Nanobody variants against an (S)-ureidoglycine aminohydrolase cupin domain-containing protein

The target is an (S)-ureidoglycine aminohydrolase cupin domain-containing protein, or possibly one domain of it, with this sequence: MTKLIRLVPEGSKGLEPCAVVPAEALLPGSAQPVERGAIELSDGETTGGIWEATPYAESFDNYPFHEMAHVISGRVVITPAGGEAQSFGPGDTYLMEKGFTGTFEVTETLRKFYFVAA

The binding site is formed mostly by strands and loops. The binder is a nanobody (VHH) that starts as: QVQLQESGGGLVQAGGSLRLSCAASGRTISRYTMGWYRQAPGKEREFVATIIGDDITKYADSVKGRFTISRDNAKNTVYLQMNSLKPEDTAVYYCAAMKRNFPMGYGLAAAYDYWGQGTQVTVSS

In silico complex, binder last:
């Protein structure tokens, strides 16, 4: 095992259904997204891979992870509680820190590389 | 509040099978992401399998094709069918539940809010 993984936008084995956003987290008027993804690394403390979601909006309360994400395609608007919205599109990279409270709005079908640490 | 109780562990010969059960009480788990983790002596707890919603399943590479996670919502119970067991599968197996579903976190122990006490599985060579 070489301990080296090439990440590709389609996932090494394709993207699979991966989650359901709970109804109580969805903002009023939001659609339920179709979410697909691939976990390429998981070691019990970190995960990394690809995630994709159709347009929707949710709230986070005390996000439990540090997350670095690089947007492959689409667009997301992230708004910290009490702070200013920021928009991220293809080529943008962001960190969402553990404890984040705010909103996460996918405005164009989003695909991103991510790395998450608990 | 959810309480989880694992059962079905024991001693089995290599190549054999066991079925673990995780009974939940205090609250129905029908909408929770449920997982199985294991911990061998002197090693870190590692992800084994998860079931998300009714039928989305994910497995660690080391058990894929040999283990099957399933749920019976009427019995408020999750199962792990373990086939073709190997000595390296020897561990304490823990059931866990994720109250808030985080799709990028199902392989992370920190994402799970409730844990069982564990059941010992020992595979002899």

Numbering is sequential along each chain and follows no antibody scheme. The site includes the target's Glu16 to Pro22 loop, the stretch from Gly37 to Trp51, and residues from Glu58 to Phe65. The nanobody meets it mainly through CDR2 and CDR3. All structures are predicted, and every verdict on binding is computed from their interfaces rather than measured. Each variant is compared with the working design, the best one so far.

I52F, in CDR2, weakens the modelled interaction. Ile52 rests against target Cys18, and with phenylalanine the complex cannot be placed reliably. The aromatic ring may be too bulky beside this loop.

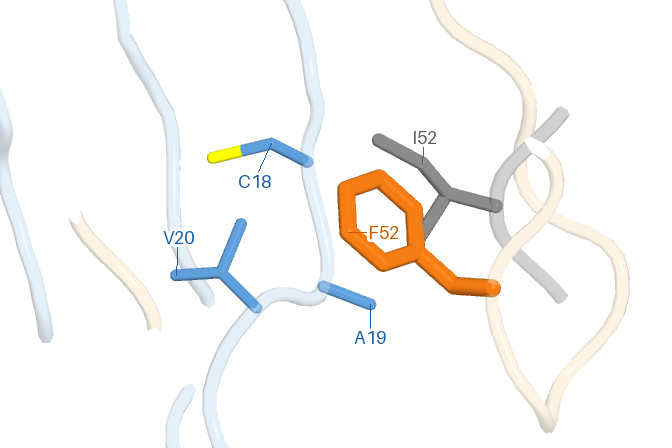
I52F, with the old side chain in gray, the new one in orange, and target Cys18, Ala19 and Val20 in blue. These views use one predicted model apiece and draw its polar contacts as dashes; the text follows the consensus of the predictions, so the two can differ.

With N101M, in CDR3, the modelled interaction gets weaker. Asn101 hydrogen bonds to the backbone of target Val20. Methionine lacks the amide for that bond, which may be why no dependable binding mode emerges.

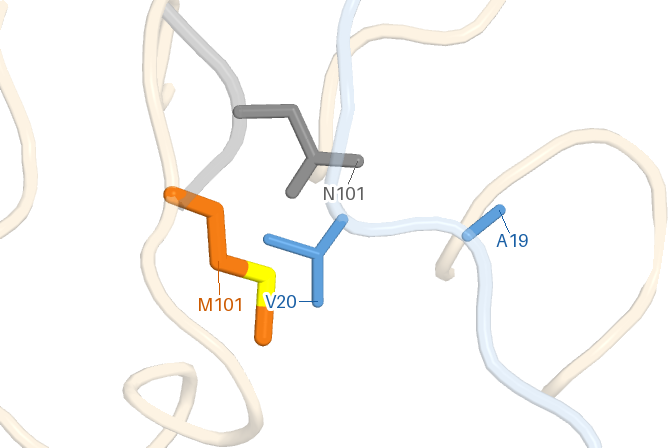
N101M beside target Ala19 and Val20.

N101V also gives a weaker modelled interaction. Valine is shorter than methionine but likewise cannot replace the hydrogen bond to target Val20, and the placement is again uncertain. This suggests that polarity matters here.

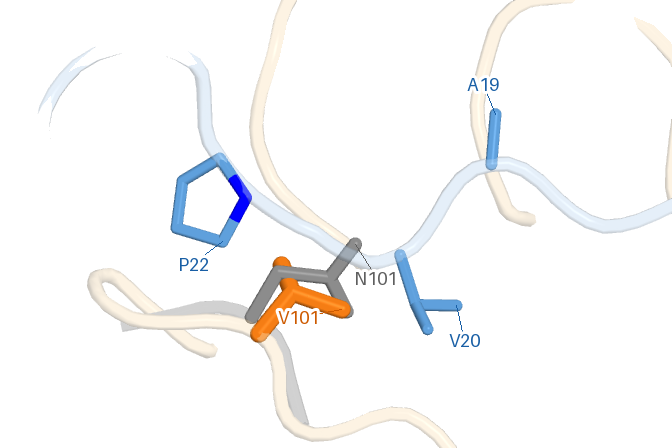
N101V near target Ala19, Val20 and Pro22.

The CDR3 mutation G105P weakens the modelled interaction. Gly105 only grazes target Phe65, and the proline variant has no convincing docked arrangement. Proline restricts the backbone and removes its amide hydrogen, either of which could disturb the loop.

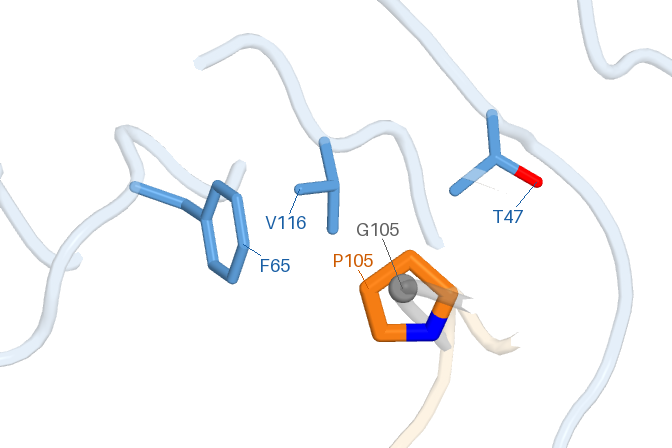
G105P with target Thr47, Phe65 and Val116.

G105V makes the modelled interaction much stronger. Valine packs against target Phe65, plausibly covering a hydrophobic surface that glycine leaves open. The neighboring binder residue Met104 gives up target Val116 and gains Cys18, Gly37 and Ala38. G105V enters the working design.

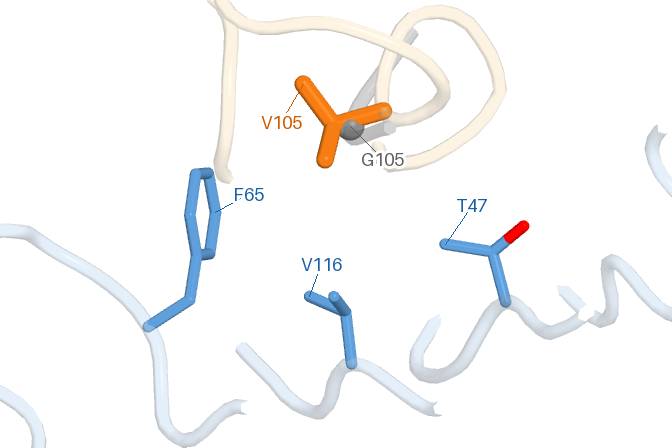
G105V with target Thr47, Phe65 and Val116.

With R100S, in CDR3, the modelled interaction becomes much weaker. Arg100 lies against target Pro22 and Phe60, forms a salt bridge with Glu58 and hydrogen bonds to the Ser59 backbone. Short, neutral serine probably cannot replace these contacts, and the variant has no reliable placement.

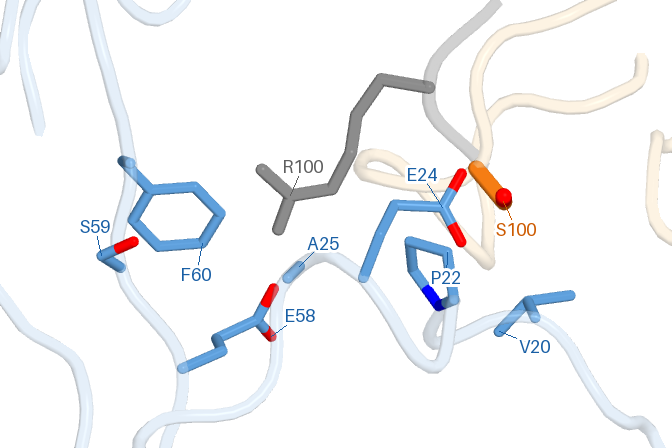
R100S among target Pro22, Glu58, Ser59 and Phe60.

R100K greatly weakens the modelled interaction too, leaving the binding geometry uncertain. Lysine keeps the positive charge, so charge alone seems insufficient. Arginine's broad guanidinium group may be needed to engage target Glu58 and Ser59 together.

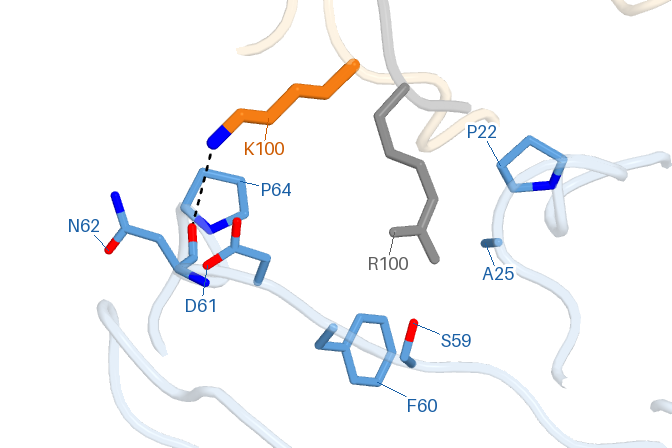
R100K near target Pro22, Ser59, Phe60 and Asp61.

Combining I56L in CDR2 with P103R in CDR3 leaves the modelled interaction far weaker. In the working design, Ile56 contacts target Pro17 and Pro103 sits on target Trp51. The variant yields no trustworthy structure, and this comparison cannot divide the loss between the mutations.

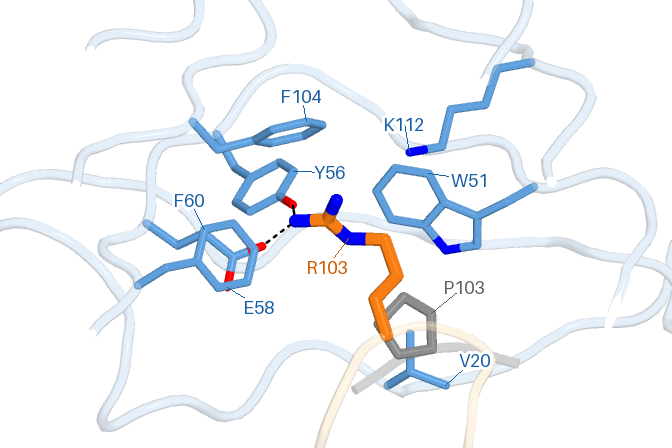
P103R with target Trp51, Glu58, Phe60 and Lys112.

G107P, in CDR3, strengthens the modelled interaction. Glycine makes only glancing contact with target Ser42 and Gly44, whereas proline packs against Ile39, Ser42 and Thr47. Its ring adds contact surface and may also steady the loop. G107P is carried forward with G105V.

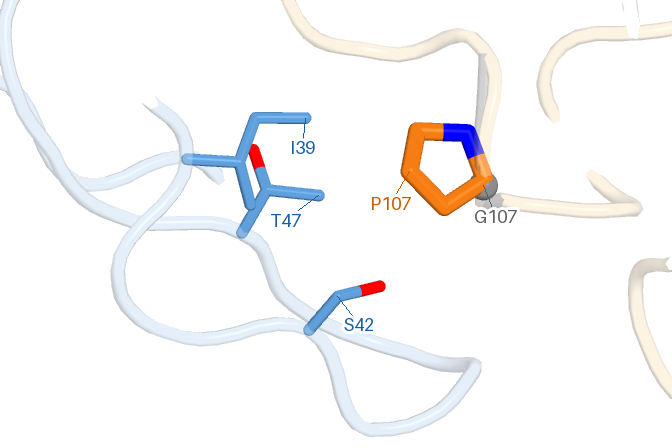
G107P beside target Ile39, Ser42 and Thr47.

When I52A in CDR2 accompanies A109L in CDR3, the modelled interaction gets weaker. Ala52 keeps isoleucine's contact with target Ala19. Leu109 packs against target Gly44, which alanine hardly reaches, and forms a backbone-to-backbone hydrogen bond with it. However, binder Leu108 loses its Gly44 contact, and Met104 loses its backbone hydrogen bond to target Thr47. The new contacts may come at the expense of existing ones, though neither mutation is tested alone.

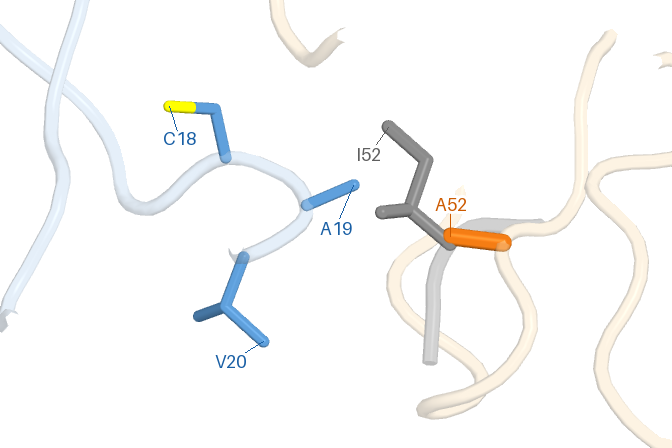
I52A beside target Cys18, Ala19 and Val20.

The CDR3 pair N101F and L108I sharply weakens the modelled interaction. Asn101 by now rests on target Pro22, while Leu108 lies along target Gly44 through Thr47. The variant cannot be positioned with confidence. Aromatic bulk at 101, branching near the backbone at 108, or both could be responsible.

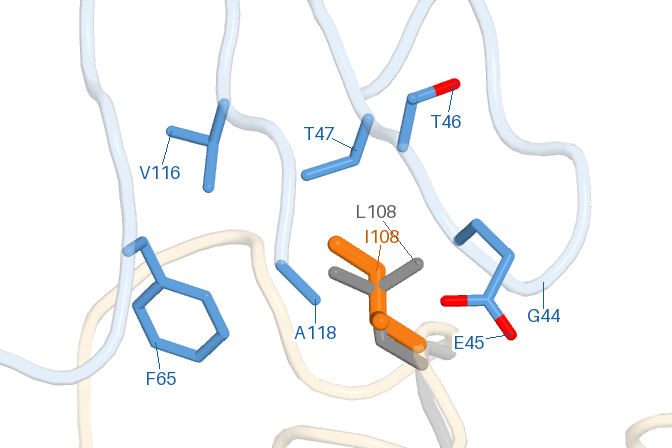
L108I with target Gly44, Glu45, Thr46, Thr47 and Phe65.

N101S with F102Y, both in CDR3, gives a stronger modelled interaction. Ser101 only brushes target Val20 and Pro22, giving up asparagine's closer packing on the latter. Tyr102 keeps phenylalanine's contacts with target Phe60, Tyr63 and Pro64 but loses Phe65. These contacts do not explain the gain, and neither mutation can be credited separately. Both join the working design.

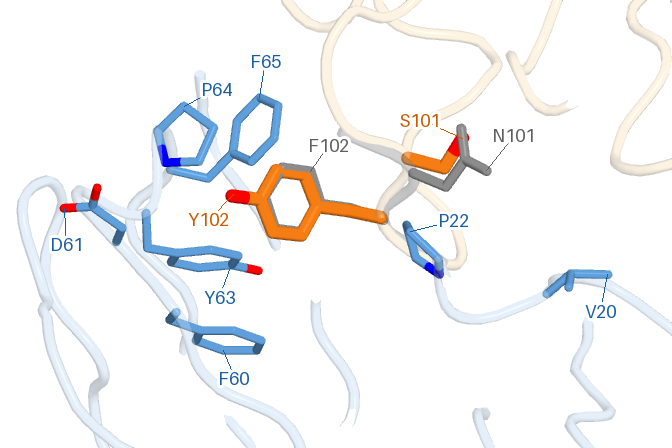
N101S and F102Y near target Val20, Pro22, Phe60, Tyr63, Pro64 and Phe65.

P107T leaves the modelled interaction essentially unchanged. Threonine trades proline's packing on target Ile39, Ser42 and Thr47 for a hydrogen bond to Ser42, and binder Met104 loses its backbone bond to Thr47. The new polar contact may offset these losses. The working design keeps Pro107.

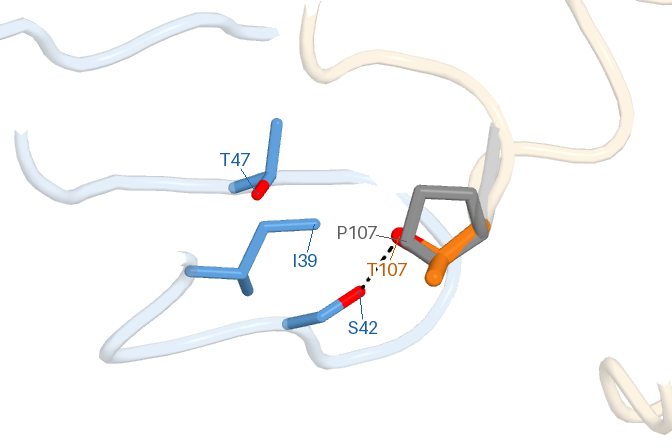
P107T beside target Ile39, Ser42 and Thr47.

The reversion V105G makes the modelled interaction weaker. Position 105 again scarcely reaches target Phe65, and binder Met104 loses target Cys18, Gly37 and Ala38. Binder Arg100, Tyr102 and Pro103 gain contacts with target Phe60, Phe65 and Ala19, respectively, without making up the difference. This supports the inference that valine both packs directly and helps seat Met104.

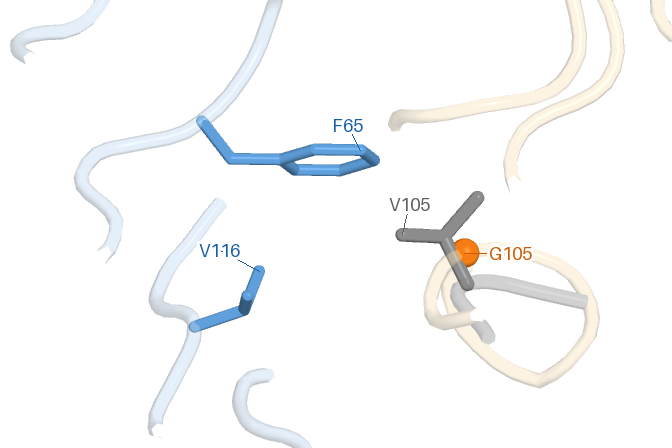
V105G with target Phe65 and Val116.

With P103R alone, the modelled interaction is much weaker. Arginine keeps proline's contact with target Trp51, adds target Phe60 and Phe104, and forms a salt bridge with Glu58. It also comes close to the positively charged target Lys112, while binder Met104 loses its hydrogen bond to target Thr47 and Pro107 its packing there. Repulsion and a displaced loop may outweigh the gains, which also include binder Ser101 on target Val20 and Tyr102 on target Phe65.

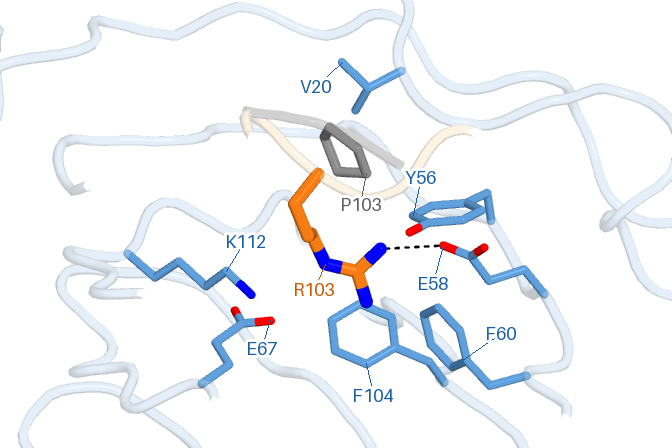
P103R among target Glu58, Phe60, Phe104 and Lys112.

R100M causes a large weakening of the modelled interaction. Methionine loses the salt bridge to target Glu58 and the hydrogen bond to Ser59, and only skims Pro22. Elsewhere, binder Tyr102 gains target Phe65, and Val105 replaces Pro107 against target Thr47. Alongside the serine and lysine results, this suggests that position 100 needs arginine's reach, charge and hydrogen bonding together.

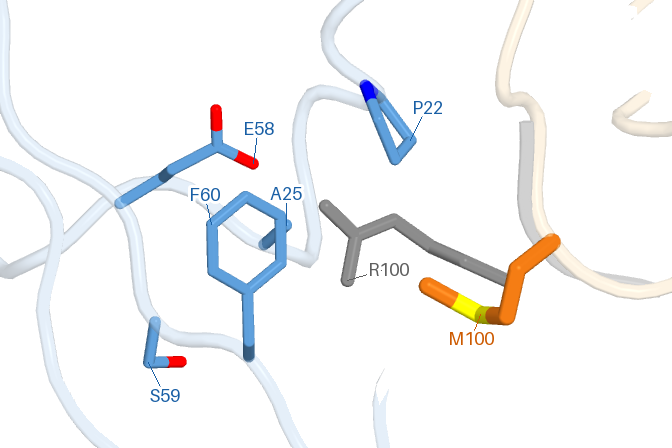
R100M near target Pro22, Glu58, Ser59 and Phe60.

Together, M104G and P107Y in CDR3 make the modelled interaction far weaker. Gly104 retains the backbone hydrogen bond to target Thr47 but loses methionine's packing against Cys18, Gly37, Ala38, Ile39, Trp51 and Tyr114. Tyr107 keeps only target Ile39 among proline's partners, and binder Leu108 loses target Thr47. Removing so much nonpolar packing is a likely cause, although the bulky tyrosine may contribute.

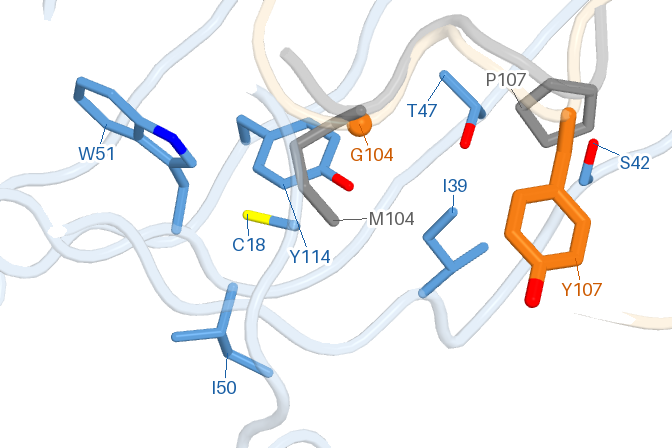
M104G and P107Y with target Cys18, Ile39, Ser42, Thr47, Trp51 and Tyr114.

The best design overall carries N101S, F102Y, G105V and G107P. Its interface is confidently predicted, and its modelled interaction is much stronger than that of the starting design. Its sequence is: QVQLQESGGGLVQAGGSLRLSCAASGRTISRYTMGWYRQAPGKEREFVATIIGDDITKYADSVKGRFTISRDNAKNTVYLQMNSLKPEDTAVYYCAAMKRSYPMVYPLAAAYDYWGQGTQVTVSS

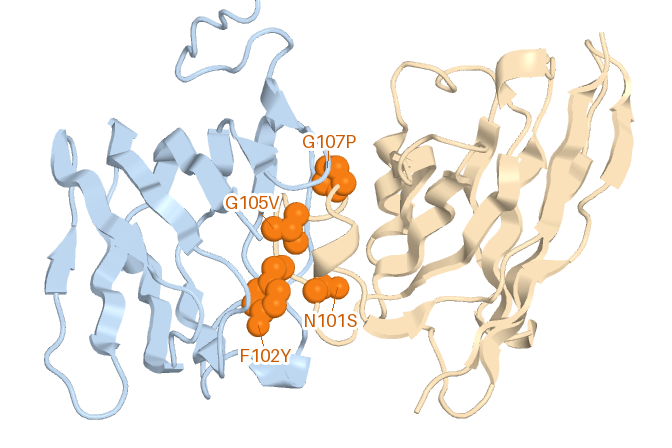
The final complex, with the target in pale blue, the binder in pale orange and the side chains that differ from the start as orange spheres.

The predictions favor a largely hydrophobic CDR3 anchored by Arg100, which engages target Glu58 and the Ser59 backbone. In the preferred arrangement, compact Pro103 sits on target Trp51, flexible Met104 reaches among target Cys18, Ile39, Trp51 and Tyr114, and Val105 covers target Phe65. Position 107 accepts proline or threonine near target Ser42, and Leu108 follows target Gly44 to Thr47. Small, polar Ser101 and aromatic Tyr102 are favored as a pair. In CDR2, Ile52 and Ile56 lie against the target's Pro17 to Ala19 segment, and binder Lys58 pairs with target Glu16.

The predictions disfavor replacing Arg100, even with lysine, and also disfavor phenylalanine at 52, nonpolar side chains at 101, arginine at 103, and glycine or proline at 105. Evidence for keeping Ile56, Met104, Leu108 and Ala109 is less direct because each is changed only alongside another residue. Added contacts appear most useful when they leave the rest of CDR3 seated on the target.